The surface this binder covers on an arthropod adenine phosphoribosyltransferase is made mostly of strands and loops, with hydrophobic side chains lying among charged ones. The binder is a helical miniprotein of 77 residues.

Target sequence: MDKKAKIELLRANLAEYPDFPKKGILFWDIFSILKEPELFHVLKDVLMETVKEIQPLPECIVALDARGFLFGPILSLELNIPFVPVRKPGKLPGELITSTYTKEYGEDSLALQLNSITNGQRVLIIDDLLATGGTLACAVEMVQKAGGNVIACLALIELEALNGRKLINKDIISLIKI

Starting binder: MSPEEQEEFAELAMEYLESIAHYAYQYRENGGSPEHLAKLKKRTREYADELRKEFGSVPQVERAIAALYELQDQANQ

Here is the predicted structure of the unmutated complex.
């Protein structure tokens, strides 16, 4: 099965949940894929195929809490490169790079550990969802402040109508476009 | 708006925006059917009403509501 066919299989199995977390909201659930080991293997294969197409290859995986953590360590182990988490301040020990970003309806803060990125290191940033792009743009800024070189951002799902790509001056790769 | 209310508003507004994007996708993927369009419009109005009810009719809330309607209108193109 080629990569395009694998992506279509994943899209076809992405479950919709009406009325979650609140009445009237339509939610697409990535866990519908993860609970099926065969589909989860397909997702891992697509992720690895996608990352191997990035040239030069990344030297570090950065992922966003919480759902980016489901995929970042998998890639890190398969590629034998470091995994570095981005979390809310107060969730990480040691010296931190902290960034506050303005999303359309408010502000939020993220952090990464200062010495977790080597100067000039090629970084792939991964998250499960690209919506308005604020979170991912903030992660890019923090990696750059740490001295890293963001070579690409990878999202499993992109909500194209929200045009989050506009905020991010890096190559964006999305697997499932909705 | 208190800091707590500000956080609640930001979270709900983002959830609503993402949900409208999903309904817009369903509308386009189902050939632009009148039923899917009606659902998209209904949800957009319901989200706007809930935001005003919960957080008031202040500029920040009205900006979020405008974004919901803009997304709804883009889907109809």
């Amino acid at each position: 099965m080629d990569k395009k066919a694998k992506i279509e299989l994943l899209r076809a199995n992405l479950a919709e949940y009406p009325d979650f977390p609140k009445k009237g909201i339509l939610f697409w659930d990535i866990f519908s894929i993860l609970k099926e080991p065969e589909l989860f293997h397909v997702l891992k294969d697509v992720l690895m195929e996608t990352v191997k197409e990035i040239q030069p290859l990344p030297e570090c995986i950065v992922a966003l809490d919480a759902r980016g953590f489901l995929f970042g360590p998998i890639l890190s182990l398969e590629l034998n490169i470091p995994f570095v988490p981005v979390r809310k301040p107060g969730k990480l020990p040691g010296e931190l790079i902290t960034s506050t970003y303005t999303k359309e309806y408010g502000e939020d803060s993220l952090a990464l550990q200062l010495n977790s990125i080597t100067n000039g290191q090629r970084v792939l940033i991964i998250d499960d969802l690209l919506a308005t792009g604020g979170t991912l743009a903030c992660a890019v800024e923090m990696v750059q402040k740490a001295g890293g070189n963001v070579i690409a951002c990878l999202a499993l799902i992109e909500l194209e109508a929200l045009n989050g790509r506009k905020l991010i001056n890096k190559d964006i790769i999305s697997l499932i476009k909705i | 708006m208190s800091p707590e209310e500000q956080e609640e508003f930001a979270e709900l507004a983002m959830e609503y925006l993402e949900s409208i994007a999903h309904y817009a996708y369903q509308y386009r993927e189902n050939g632009g059917s009148p039923e899917h369009l009606a659902k998209l419009k209904k949800r957009t109005r319901e989200y706007a009403d809930e935001l005003r009810k919960e957080f008031g009719s202040v500029p920040q809330v009205e900006r979020a509501i405008a974004a919901l309607y803009e997304l709804q209108d883009q889907a109809n193109q």

Structures and outcomes alike are computed rather than measured, with each effect judged by comparing predicted interfaces. Every variant is made by mutating the best binder so far, the incumbent, and is compared with it.

## Variant 1

What does Glu15Lys + Leu17Ile + Arg43His do to the starting design?

Result: The combination is predicted to be neutral, and the start remains the incumbent. Binder positions 15, 17 and 43 still touch target Pro21, Leu162 and Gly24 respectively, and Ile17 also reaches target Tyr105. Keeping these contacts may be why even a charge reversal is tolerated.

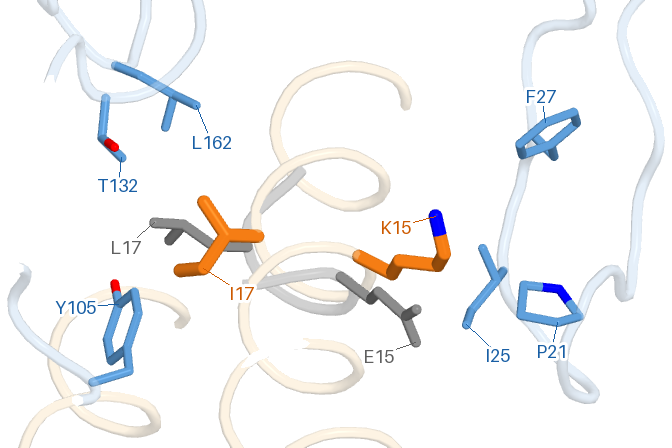
Leu17Ile and Glu15Lys, with old side chains in gray, new ones in orange and target residues, including Pro21, Tyr105 and Leu162, in blue. The close-ups each come from a single predicted structure, whose polar contacts are dashed; a bond that most other predictions lack is treated as absent in the text.

## Variant 2

How does Phe9Val + Leu71Lys fare?

Result: The calculation disfavors the pair. In the incumbent, Phe9 on helix 1 rests against target Tyr105, and Leu71 on helix 3 against target Ala161 and Leu162. The variant cannot be placed reliably. Shrinking one hydrophobic side chain or charging the other could be responsible.

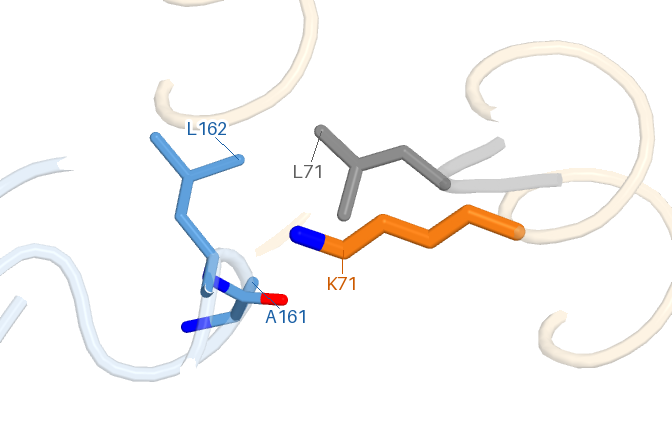
Leu71Lys, laid onto the incumbent's pose beside target Ala161 and Leu162.

## Variant 3

What follows from Gln60Leu on helix 3?

Result: This is a poorer predicted binder. The binder's glutamine hydrogen-bonds to the backbone of target Tyr105, which a leucine side chain cannot do. That loss is a plausible cause, though the variant has no dependable pose to inspect.

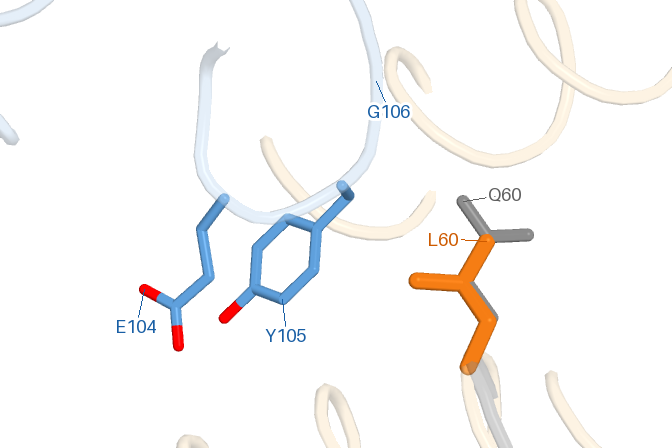
Gln60Leu, overlaid on the incumbent's pose near target Glu104, Tyr105 and Gly106.

## Variant 4

What is the effect of Glu18Ile on helix 1?

Result: It is predicted to be deleterious. Binder Glu18 lies against target Ala131 and Leu159, nonpolar neighbors that might seem to suit isoleucine. Yet the variant's placement is uncertain, and the contacts do not explain why.

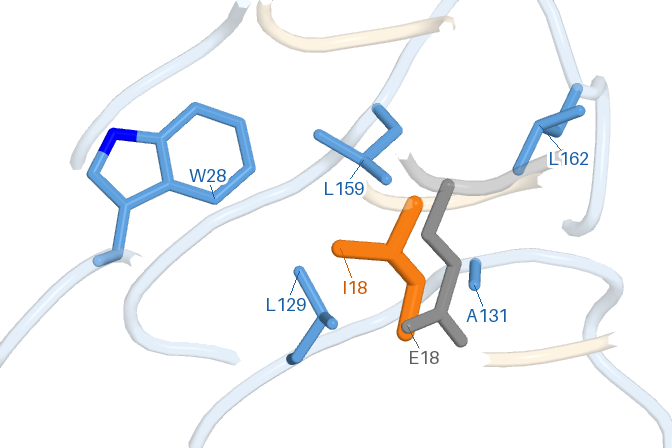
Glu18Ile among target Leu129, Ala131 and Leu159.

## Variant 5

What happens when Tyr47Phe removes a hydroxyl from helix 2?

Result: The mutation is strongly favored and gives a new incumbent. The ring stays against target Gly24 but gives up its hydrogen bond to that residue's backbone. Elsewhere, binder His22 leaves target Leu159 and gains a hydrogen bond to target Glu16, while binder Ser19 loses touch with target Ile25. Without the hydroxyl, the binder may settle into a better register.

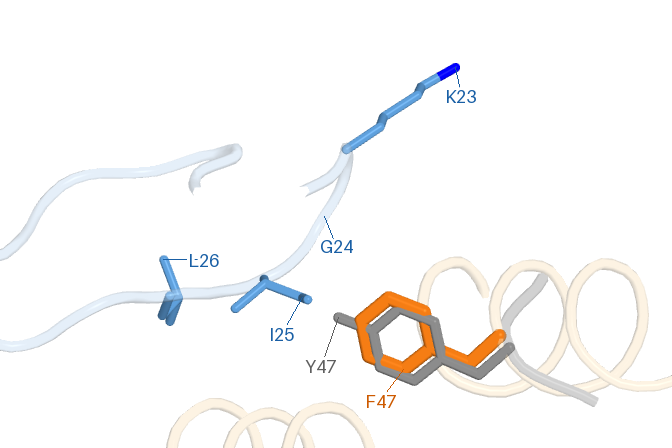
Tyr47Phe beside target Lys23, Gly24 and Ile25.

## Variant 6

How does Glu18Ile + His22Gln + Ala64Ile compare?

Result: The trio is disfavored. Binder Ile18 adds contact with target Leu129, and Ile64 stays on target Tyr105. Binder Gln22 still touches target Leu26 and Trp28 but lacks the histidine's hydrogen bonds to target Glu16 and Trp28. No single mutation can be blamed.

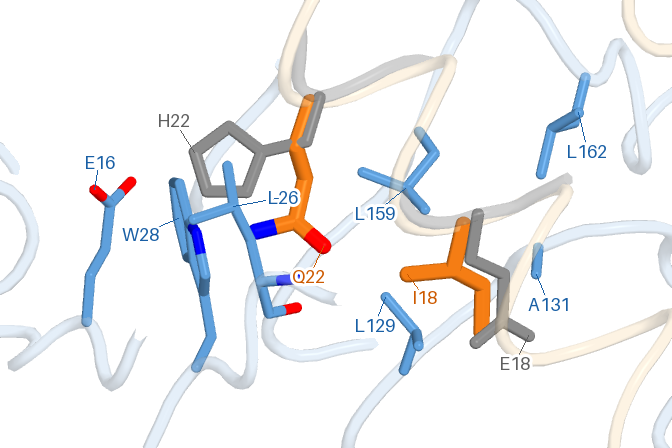
His22Gln and Glu18Ile with target Glu16, Trp28, Leu129 and Leu159.

## Variant 7

What does the charge reversal Glu50Arg do on helix 2?

Result: It makes a far poorer predicted binder. Neither side chain contacts the target steadily, so the effect appears indirect. Hydrogen bonds vanish between binder Gln6 and the backbone of target Tyr105, and between binder His22 and target Glu16. A new salt bridge from binder Glu7 to target Lys88 apparently does not compensate.

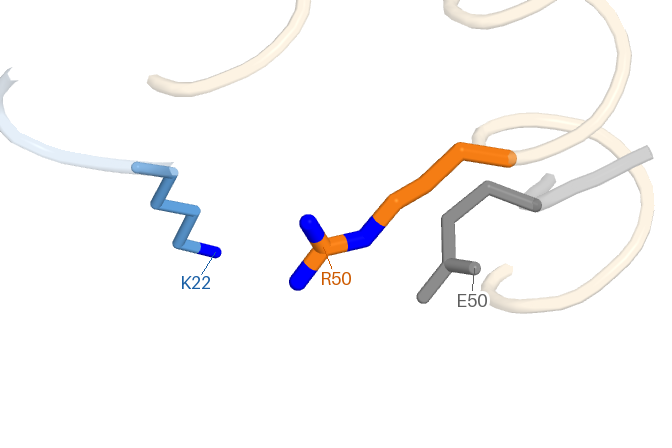
Glu50Arg shown with target Lys22.

## Variant 8

Where does Glu18Ala + Ala64Met + Leu71Phe rank?

Result: The calculation strongly disfavors it, and no trustworthy pose emerges. The mutations trim the side chain facing target Ala131 and Leu159 while enlarging those facing target Tyr105 and the Ala161–Leu162 pair. Lost packing and crowding are both possible, but cannot be separated.

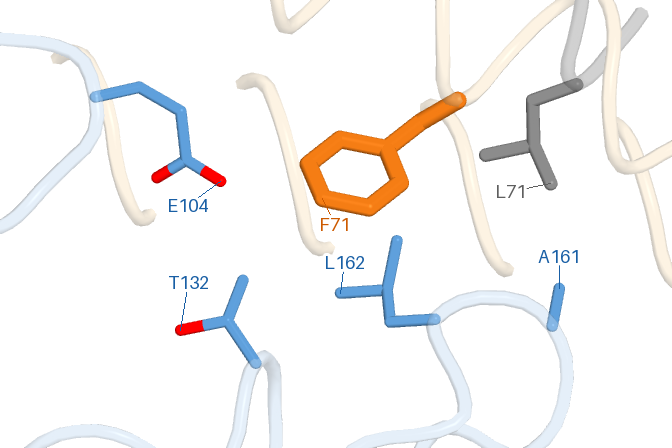
Leu71Phe near target Ala161 and Leu162.

## Variant 9

What comes of His22Ile on helix 1?

Result: The mutation is predicted to be beneficial and joins Phe47 in the incumbent. Isoleucine forgoes the hydrogen bonds to target Glu16 and Trp28 but keeps the packing against target Leu26 and Trp28. These strand residues probably suit a nonpolar partner. Polar glutamine touched the same pair in a disfavored variant, although other mutations accompanied it.

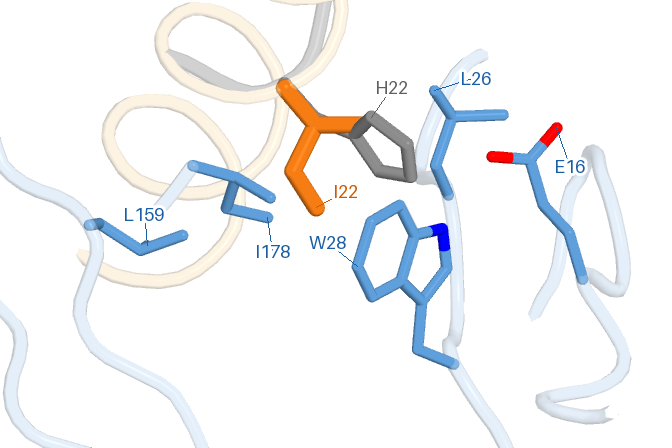
His22Ile with target Glu16, Leu26 and Trp28.

## Variant 10

With Ile22 in the binder, how does Glu50Arg behave?

Result: It is disfavored. In this incumbent, Glu50 forms a salt bridge with target Lys22, which arginine trades for a hydrogen bond to the backbone of target Lys23. Both tests of this mutation suggest that a loop bearing two lysines prefers an acidic neighbor.

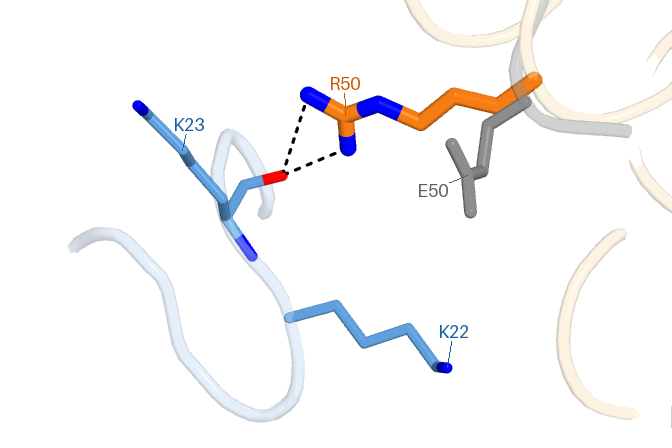
Glu50Arg beside target Lys22 and Lys23.

## Variant 11

What does Glu15Met + Ala67Arg + Leu71Val do?

Result: This is a better predicted binder, and all three mutations are carried forward. Binder Ala67 only grazed the target, whereas Arg67 reaches from helix 3 to form a salt bridge with target Glu104 and a hydrogen bond to the backbone of target Leu162. Binder Met15 offers target Pro21 and Ile25 a nonpolar partner in place of a charged one, while Val71 keeps target Leu162 but loses Ala161. Each mutation's share is unknown.

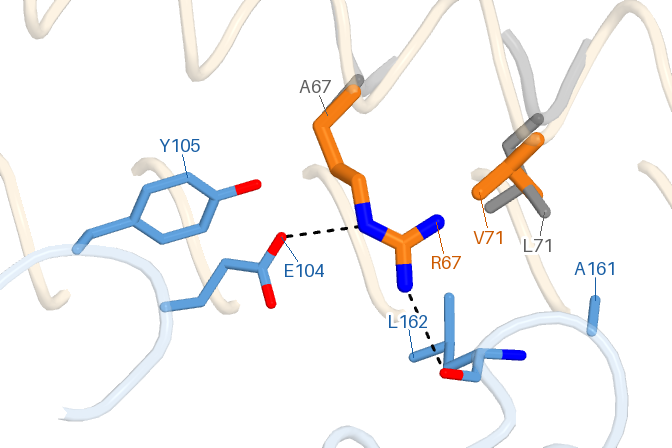
Ala67Arg and Leu71Val with target Glu104, Ala161 and Leu162.

## Variant 12

How does Ala24Leu + Arg43Asn turn out?

Result: The calculation favors the pair, and both enter the incumbent. The direct contacts explain little: binder Leu24 only brushes target Ala161, and Asn43 has less contact with target Gly24 than arginine did. The benefit may arise elsewhere, since binder Gln74 now hydrogen-bonds to the backbone of target Ala161 and binder Leu12 meets target Lys22, although binder Arg67 loses its backbone hydrogen bond.

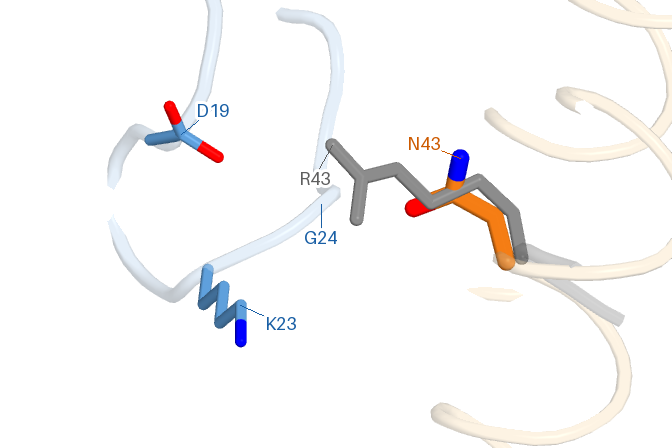
Arg43Asn near target Asp19, Lys23 and Gly24.

## Variant 13

What about Phe9Tyr + Asn43Thr + Arg67Asn?

Result: Predicted binding is essentially unchanged, so the incumbent stays. Binder Tyr9 keeps an aromatic ring on target Tyr105, and Thr43 remains at the fringe of target Gly24. Binder Asn67 hydrogen-bonds to target Glu104 and Tyr105, perhaps making up for the lost salt bridge.

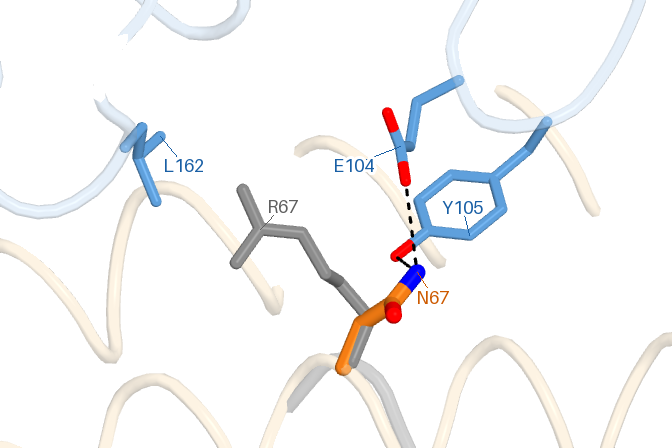
Arg67Asn with target Glu104, Tyr105 and Leu162.

## Variant 14

How does Glu18Ile fare in the present incumbent?

Result: Here it is predicted to be neutral, and it is not kept. Isoleucine touches target Ala131 and Leu159 just as glutamate does. The same mutation was disfavored in the starting design, so its effect seems to depend on the rest of the interface.

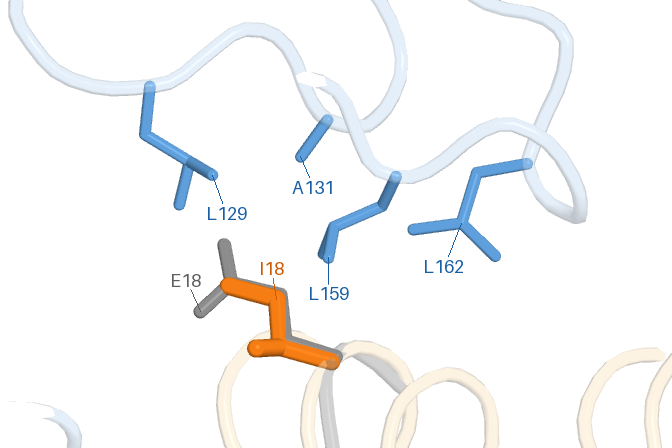
Glu18Ile beside target Ala131, Leu159 and Leu162.

## Variant 15

What is the effect of Gln26Leu on helix 1?

Result: It is predicted to be strongly deleterious. The glutamine's hydrogen bond to target Glu16 disappears, the binder shifts, and the new leucine lies against target Pro37. Binder Tyr25 also loses its packing against target Arg11. The polar contact probably helps hold this end of the helix in place.

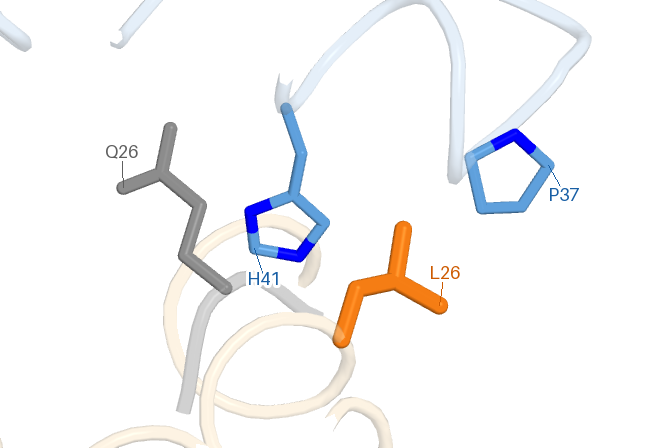
Gln26Leu, with the old binder laid onto the new pose, near target Pro37 and His41.

## What this target wants

The best design overall is variant 12, a far better predicted binder than the start, with a confidently modelled interface. It carries Glu15Met + His22Ile + Ala24Leu + Arg43Asn + Tyr47Phe + Ala67Arg + Leu71Val.

Final binder: MSPEEQEEFAELAMMYLESIAIYLYQYRENGGSPEHLAKLKKNTREFADELRKEFGSVPQVERAIARLYEVQDQANQ

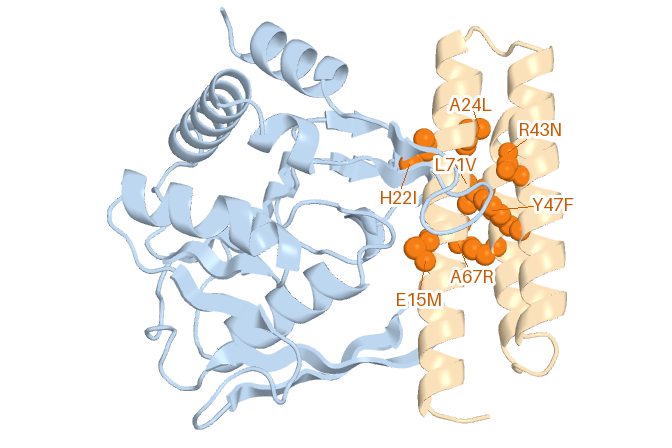
The final complex, with the target in pale blue, the binder in pale orange and side chains that differ from the start as orange spheres.

Helix 1 carries most of the interface, and there the predictions favor nonpolar packing alongside a polar anchor. Single mutations support isoleucine at binder position 22, against target Leu26 and Trp28, and glutamine at 26, bonded to target Glu16. An aromatic ring at 9 on target Tyr105 and methionine at 15 on target Pro21 and Ile25 have support only from combinations.

On helix 2, the predictions favor phenylalanine over tyrosine at 47, against target Gly24, and an acid at 50, facing target Lys22. On helix 3, the evidence is consistent with a polar or positive side chain at 67 for target Glu104, a small one at 64 by target Tyr105, and a modest aliphatic one at 71 for target Leu162.

The calculation argues against arginine at binder position 50 and against leucine in place of the glutamines at 26 and, at least in the starting design, 60. Lysine or phenylalanine at 71 and extra bulk at 64 appear only in disfavored combinations, and isoleucine at 18 offers no predicted gain.